The starting design was a 94-residue minibinder that laid its strands and loops against an isochorismatase from Deinococcus.

Target sequence: MSDQIAQALLVLDAQRGDHQALEDADPRAADARLGIWRRAVTQARAGGVLVVFLQRDGAVGSDHEPLTRGWTLHPDFRVEERDVLLRVENDDAFTGSPLILELRSRGVSRLSVLALPGSAAEEATQQGAQQAGFAVSRWPEEGQ

Starting design: MTKEEFEKMNKELEKKVEKKFAKILKKLGVKKVRFFIDDEEIDIVLGFPGGFADLLYGDKGINIYVPSVKAKPEDVIEFLYILLEEAKKFVASQ

Modelled complex:
């Protein structure tokens, strides 16, 4: 089996609305954070890690309401052909989504999560991944 | 221009495009067209029943995402470029 992908990077909180507060308060800090995330995605691809973007659909009037600017993926994240992009409706990306099937069909057994520190999405999805039987860790930072 | 002026312009362009390209939108299965234009970029979103397509035109060039839908990706991409030209013309006329 030469096409097995053992690891995936789940990118949560990659929408414009997820970064808006920091962009408003401190644009340079926002640029720095987005740069770190962009490098993490690039490193994952170079290492043969499956990159999965989880785009949350939020309530009407929220900054994640479908087809609003805040809901779109931040432009610093260029989805490539090999990447997976899934729309999800819950903080736990595994609930009510095809995520487990996408991962299992590719042979994934280990997950890393890239998310805003302490976000509801990070916490819920880590728990969902563990309950689904995946080994879960945080992505190593800074290429260190 | 102010944020409110851009929003009004975007809504006007959305209505114009939905009317002008009604047949193409139906053929491709596009249910909604959104424009997010300001003084830095043009962002075009096409809503499908199960997904969306996106073209972002800005100072870093063009970024395109097209979902797996019944329409051929090439046709969706071509239509996004047509809409980009419409947006550029509309902005220039303001």
């Amino acid at each position: 089996m030469s096409d097995q992908i053992a690891q995936a990077l789940l990118v949560l909180d990659a929408q414009r609305g997820d970064h808006q507060a920091l962009e408003d308060a401190d644009p340079r800090a926002a640029d720095a954070r987005l740069g770190i995330w962009r490098r993490a995605v690039t490193q994952a691809r170079a290492g043969g890690v499956l990159v999965v973007f989880l785009q949350r659909d939020g309530a009407v009037g929220s900054d994640h309401e479908p087809l609003t600017r805040g809901w779109t993926l931040h432009p610093d994240f260029r989805v490539e052909e090999r990447d997976v992009l899934l729309r999800v409706e819950n903080d736990d990306a595994f609930t009510g989504s095809p995520l487990i099937l996408e991962l299992r069909s590719r042979g994934v057994s280990r997950l890393s999560v890239l998310a805003l520190p302490g976000s509801a999405a990070e916490e819920a999805t880590q728990q969902g991944a563990q309950q689904a039987g995946f080994a879960v860790s945080r992505w190593p930072e800074e290429g260190q | 221009m102010t944020k409110e002026e851009f929003e009004k312009m975007n809504k006007e362009l959305e209505k114009k495009v939905e009317k002008k390209f009604a047949k193409i939108l139906k053929k491709l299965g596009v249910k909604k067209v959104r424009f997010f234009i300001d003084d830095e970029e043009i962002d075009i979103v096409l809503g499908f029943p199960g997904g969306f397509a996106d073209l972002l035109y800005g100072d870093k060039g063009i970024n395109i995402y097209v979902p797996s839908v019944k329409a051929k990706p090439e046709d969706v991409i071509e239509f996004l470029y047509i809409l980009l030209e419409e947006a550029k013309k509309f902005v220039a006329s303001q």

On the binder's first strand, K32, R34 and F36 met target L67, T68 and R69. Binder D38 and E41 formed salt bridges to target arginines, while F52, L56 and Y65 covered a largely hydrophobic surface including target W71, P75, V79 and L85. All structures and outcomes here were computed, and none was measured in an experiment.

## Candidate 1: F36V

Valine replaced the ring resting on target T68 and R69. The candidate was predicted to bind far worse, with no reliable pose. Valine was probably too short to fill that space.

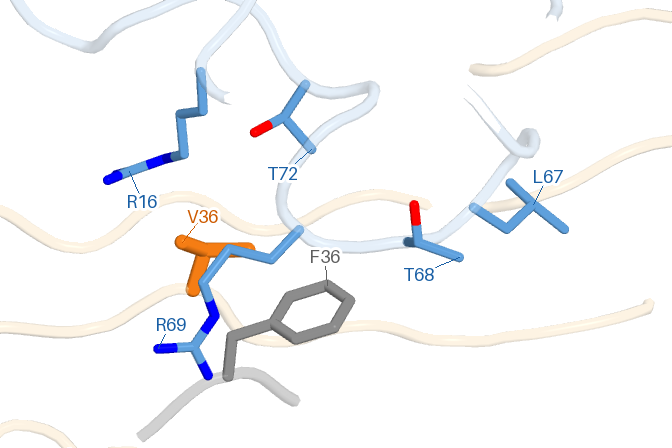
F36V near target T68 and R69, with the old side chain gray, the new one orange and target residues blue. The close-ups each come from a single predicted structure, whose polar contacts are dashed; the text counts only contacts that most of the models share.

## Candidate 2: E41N

This mutation removed the charge paired with target R16 and R69. Predicted binding was far better, making this the current lead. N41 settled against target P75, binder K3 paired with target D24, and binder N63 hydrogen-bonded to the backbone of target V79. A shorter, neutral side chain may have let the whole binder seat better.

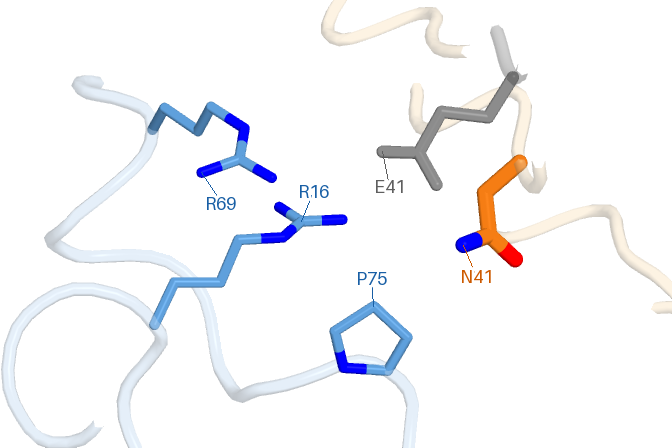
E41N beside target R16, R69 and P75.

## Candidate 3: D38W and K60W

Tryptophans replaced D38, which paired with target R69, and K60, which lay near target R38. The result was predicted to bind far worse and could not be placed with confidence. Either the lost salt bridge or the added loop bulk could be responsible.

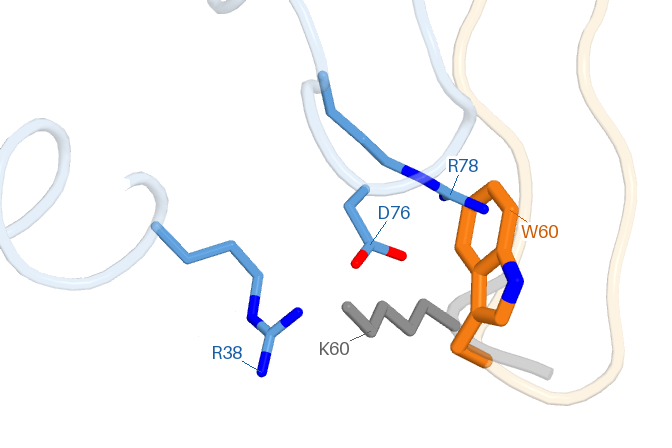
K60W laid onto the lead's pose, near target R38, D76 and R78.

## Candidate 4: F52Y and G61E

Binder F52 sat against target Q55, W71, L85 and R87, while G61 grazed target R78. Predicted binding became far worse. The binder shifted, with Y52 hydrogen-bonding to the backbone of target L73 and E61 meeting target P75. Binder K3 lost its salt bridge and R34 its hydrogen bond, which may have outweighed the new contacts.

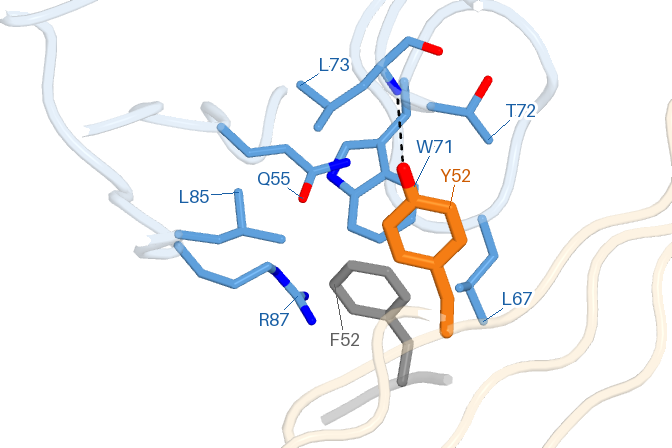
F52Y among target W71, T72, L73 and L85.

## Candidate 5: G58N

Asparagine replaced a loop glycine that skimmed target R78. Predicted to bind better, this candidate became the current lead. N58 only brushed target P75 and R78, but binder K60 no longer sat near target R38, which may have eased repulsion.

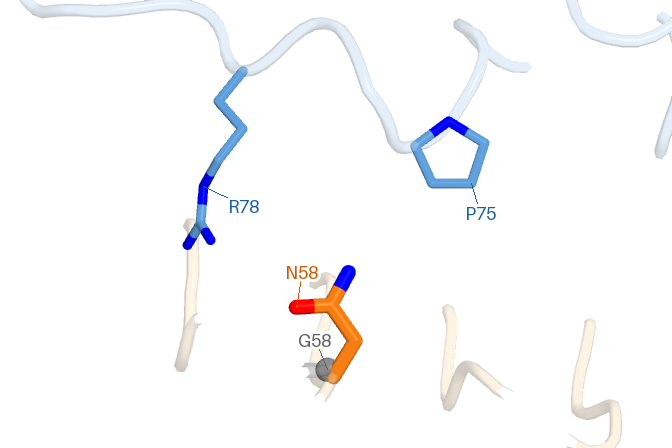
G58N beside target P75 and R78.

## Candidate 6: N41E and D43N

In the lead, N41 touched target P75 and D43 formed a salt bridge with target R16. Moving the acid was predicted to make binding worse. E41 took over the bridge and N43 kept a hydrogen bond to that arginine, suggesting that the charge's position mattered.

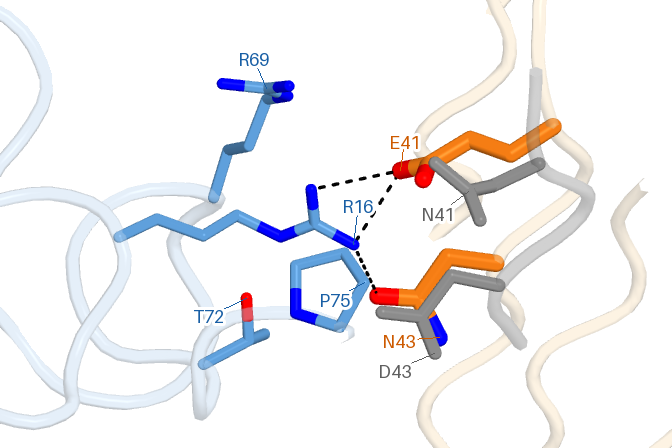
N41E and D43N near target R16, R69 and P75.

## Candidate 7: N41E and K60G

Glutamate again replaced N41 beside target P75, and glycine replaced K60, whose backbone hydrogen-bonded to target R78. This pair was predicted to bind far worse. E41 regained its bridges to target R16 and R69, while G60 hardly reached target R78. Glycine may have loosened the loop, compounding a return to the less favored glutamate.

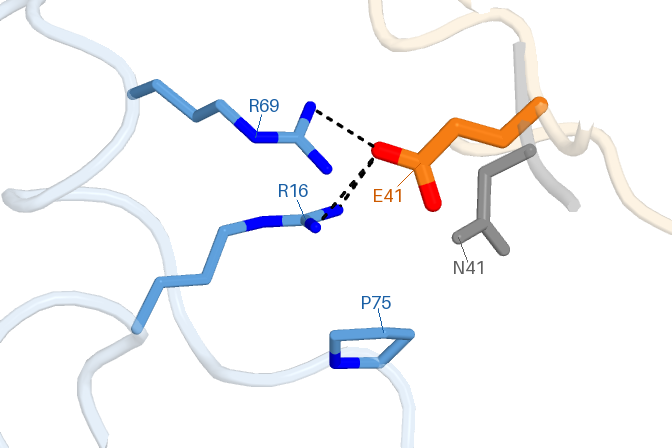
N41E with target R16, R69 and P75.

## Candidate 8: F36W and K60N

Binder F36 lay on target T68, R69 and T72, and the K60 backbone held target R78. With both mutated, modelled binding was far worse. W36 reached target L67 as binder R34 lost its packing there, and N60 lacked the backbone hydrogen bond. Either crowding or a looser loop could explain it.

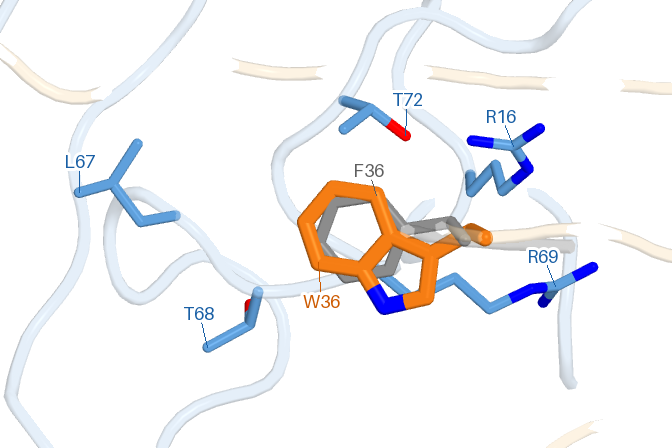
F36W against target L67, T68, R69 and T72.

## Candidate 9: F36Y and V45Q

These mutations added a hydroxyl to the same ring and an amide in place of V45, which lightly touched target L67, W71 and T72. The prediction was far worse binding, and no dependable pose emerged. Burying polar groups here may have been costly.

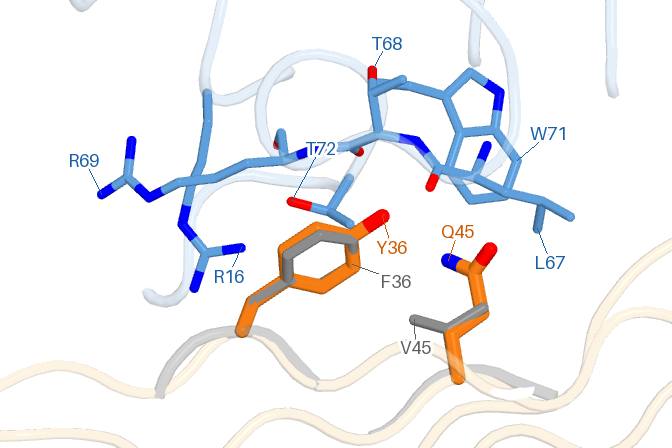
F36Y and V45Q laid onto the lead's pose, near target L67, R69, W71 and T72.

## Candidate 10: F36Q and K60W

Glutamine replaced the ring on target T68, R69 and T72, and tryptophan replaced the lysine beside target R78. This candidate was predicted to bind far worse, and its placement was uncertain. Lost aromatic packing was a plausible cause, though K60W could have contributed.

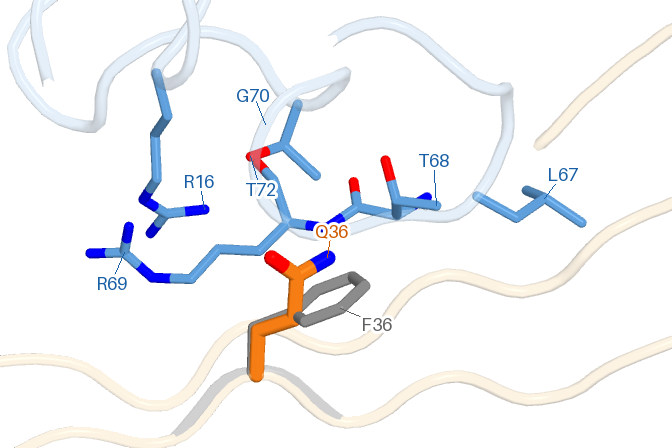
F36Q laid onto the lead's pose, near target T68, R69 and T72.

## Candidate 11: N41I

The asparagine against target P75 became a hydrophobic residue of similar size. Predicted binding was worse. I41 made only glancing contact with target R16 and P75, so its branched, nonpolar shape probably suited this loop less well.

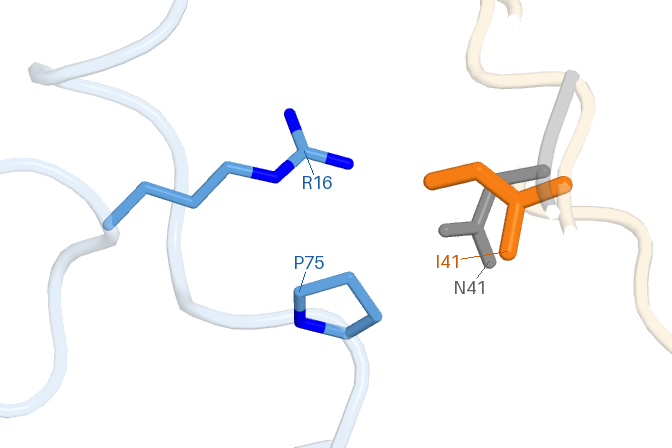
N41I beside target R16 and P75.

## Candidate 12: F36Y and F52H

Both rings changed, one on target T68, R69 and T72, the other on the patch around target W71 and L85. Together the mutations were predicted to make binding far worse. Y36 hydrogen-bonded to the backbone of target L67 and R69, but binder R34 lost its hold. H52 hydrogen-bonded to target R87 but left Q55 and L85. The new polar contacts apparently did not repay those losses.

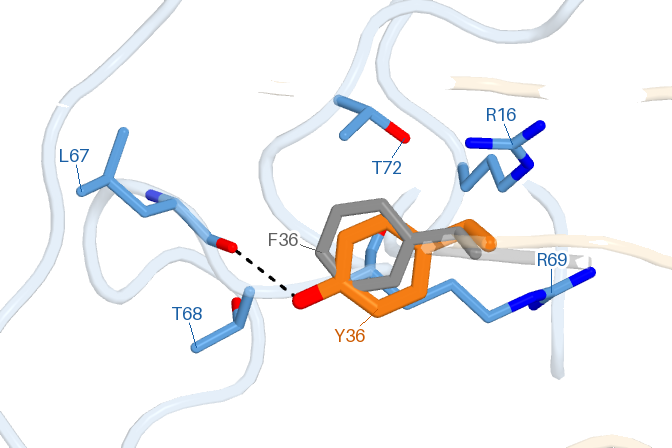
F36Y beside target L67, T68, R69 and T72.

## Candidate 13: F52Y

Tyrosine alone replaced the phenylalanine on target Q55, W71, L85 and R87. Predicted binding stayed about the same, and the lead stood. Y52 kept most of the packing and hydrogen-bonded to target Q55. This suggested that candidate 4 suffered from G61E or from the combination.

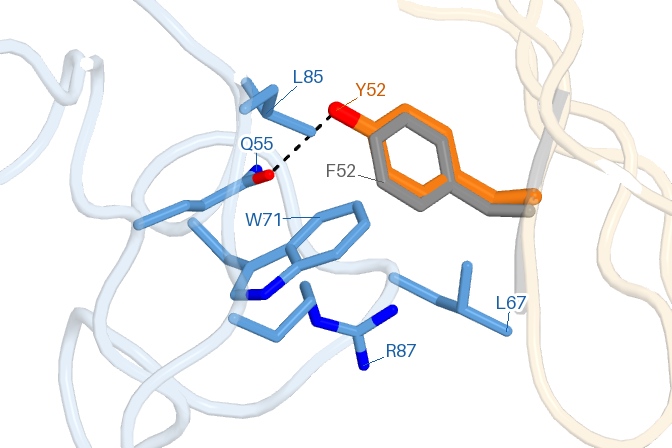
F52Y among target Q55, W71, L85 and R87.

## Candidate 14: D43P

Proline replaced the strand aspartate paired with target R16. The mutant was predicted to bind far worse. P43 made no lasting target contact, although binder D38 picked up the arginine. Besides removing the charge, proline may have distorted the strand, since it lacks a backbone NH.

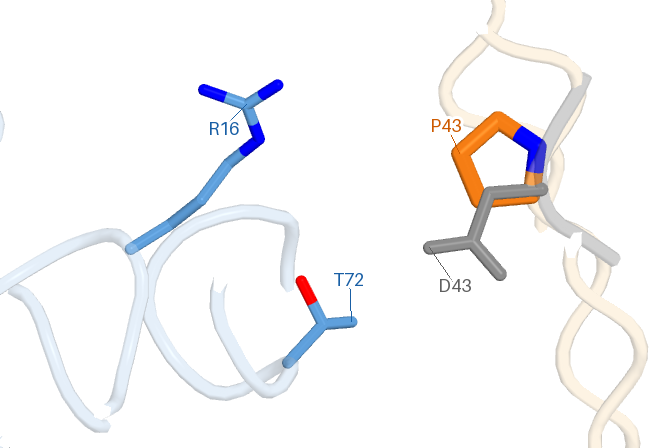
D43P near target R16 and T72.

## Candidate 15: Y65L

Leucine replaced the tyrosine covering target V79 and L85. Modelled binding was essentially unchanged, so the lead stayed. L65 touched only target V79, and binder F52 lost contact with target Q55 and L85. The tyrosine ring appeared dispensable.

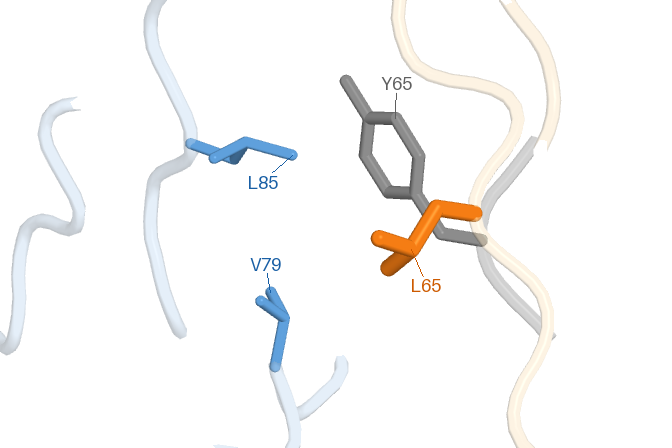
Y65L beside target V79 and L85.

## Candidate 16: Y65K and P67L

The same tyrosine became lysine, while binder P67, which had no stable target contact, became leucine. The pair was predicted to bind better and became the current lead. K65 still lay on target V79 and L85, and binder L67 reached target R87, although binder F52 left target Q55 and L85. Added packing or a more regular strand may have helped, but neither mutation was tested alone.

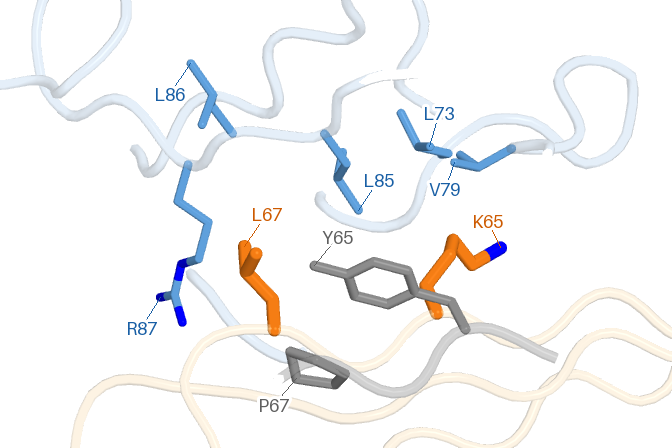
Y65K and P67L near target V79, L85 and R87.

## Candidate 17: G50D and D59K

Binder G50 grazed target R87, and D59 had no consistent partner. The candidate was predicted to bind about as well as the lead and was not kept. Neither residue gained contacts, and binder G61 lost its backbone hydrogen bond to target R78. Both side chains probably lay too far out to matter much.

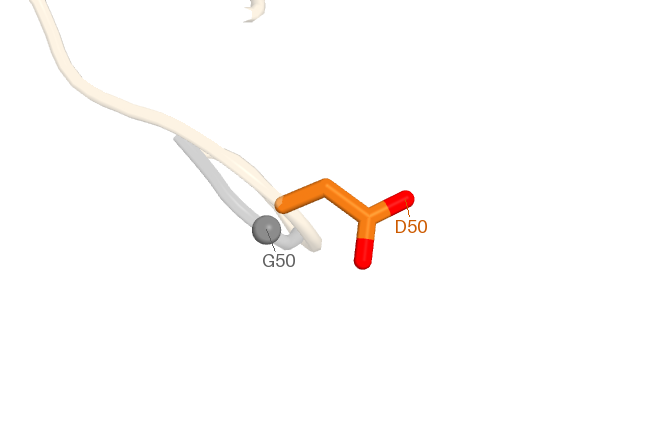
G50D, with no target residue close enough to draw.

## The final design

Candidate 16 was the best overall. Carrying E41N, G58N, Y65K and P67L, it was predicted to bind far better than the start.

Final sequence: MTKEEFEKMNKELEKKVEKKFAKILKKLGVKKVRFFIDDENIDIVLGFPGGFADLLYNDKGINIKVLSVKAKPEDVIEFLYILLEEAKKFVASQ

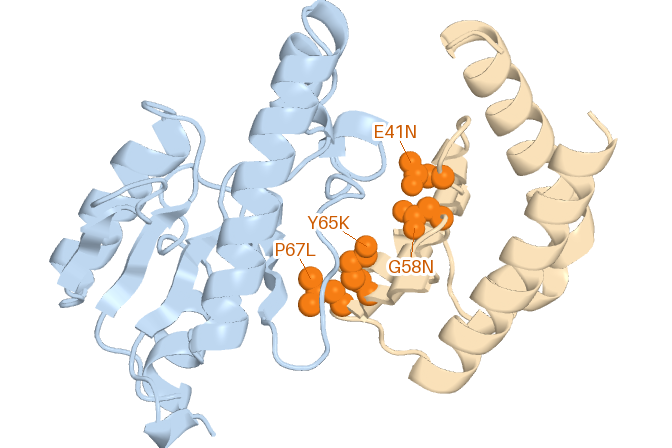
The final complex, with the target pale blue, the binder pale orange and side chains that differ from the start as orange spheres.

The predictions favored phenylalanine at binder position 36, against target T68, R69 and T72. Every candidate that replaced it fared far worse, although only valine was tested alone. Position 52 accepted phenylalanine or tyrosine against target W71, and lysine at 65 with leucine at 67 suited target V79, L85 and R87.

Charge needed careful placement. The favored binder kept D38 and D43 facing target R69 and R16, with neutral N41 on target P75. Around target R78, it used N58, N63 and the backbones of G61 and I62. The predictions argued against glutamate or isoleucine at binder position 41 and proline at 43, and, from paired mutations only, against replacing D38, V45, K60 or G61.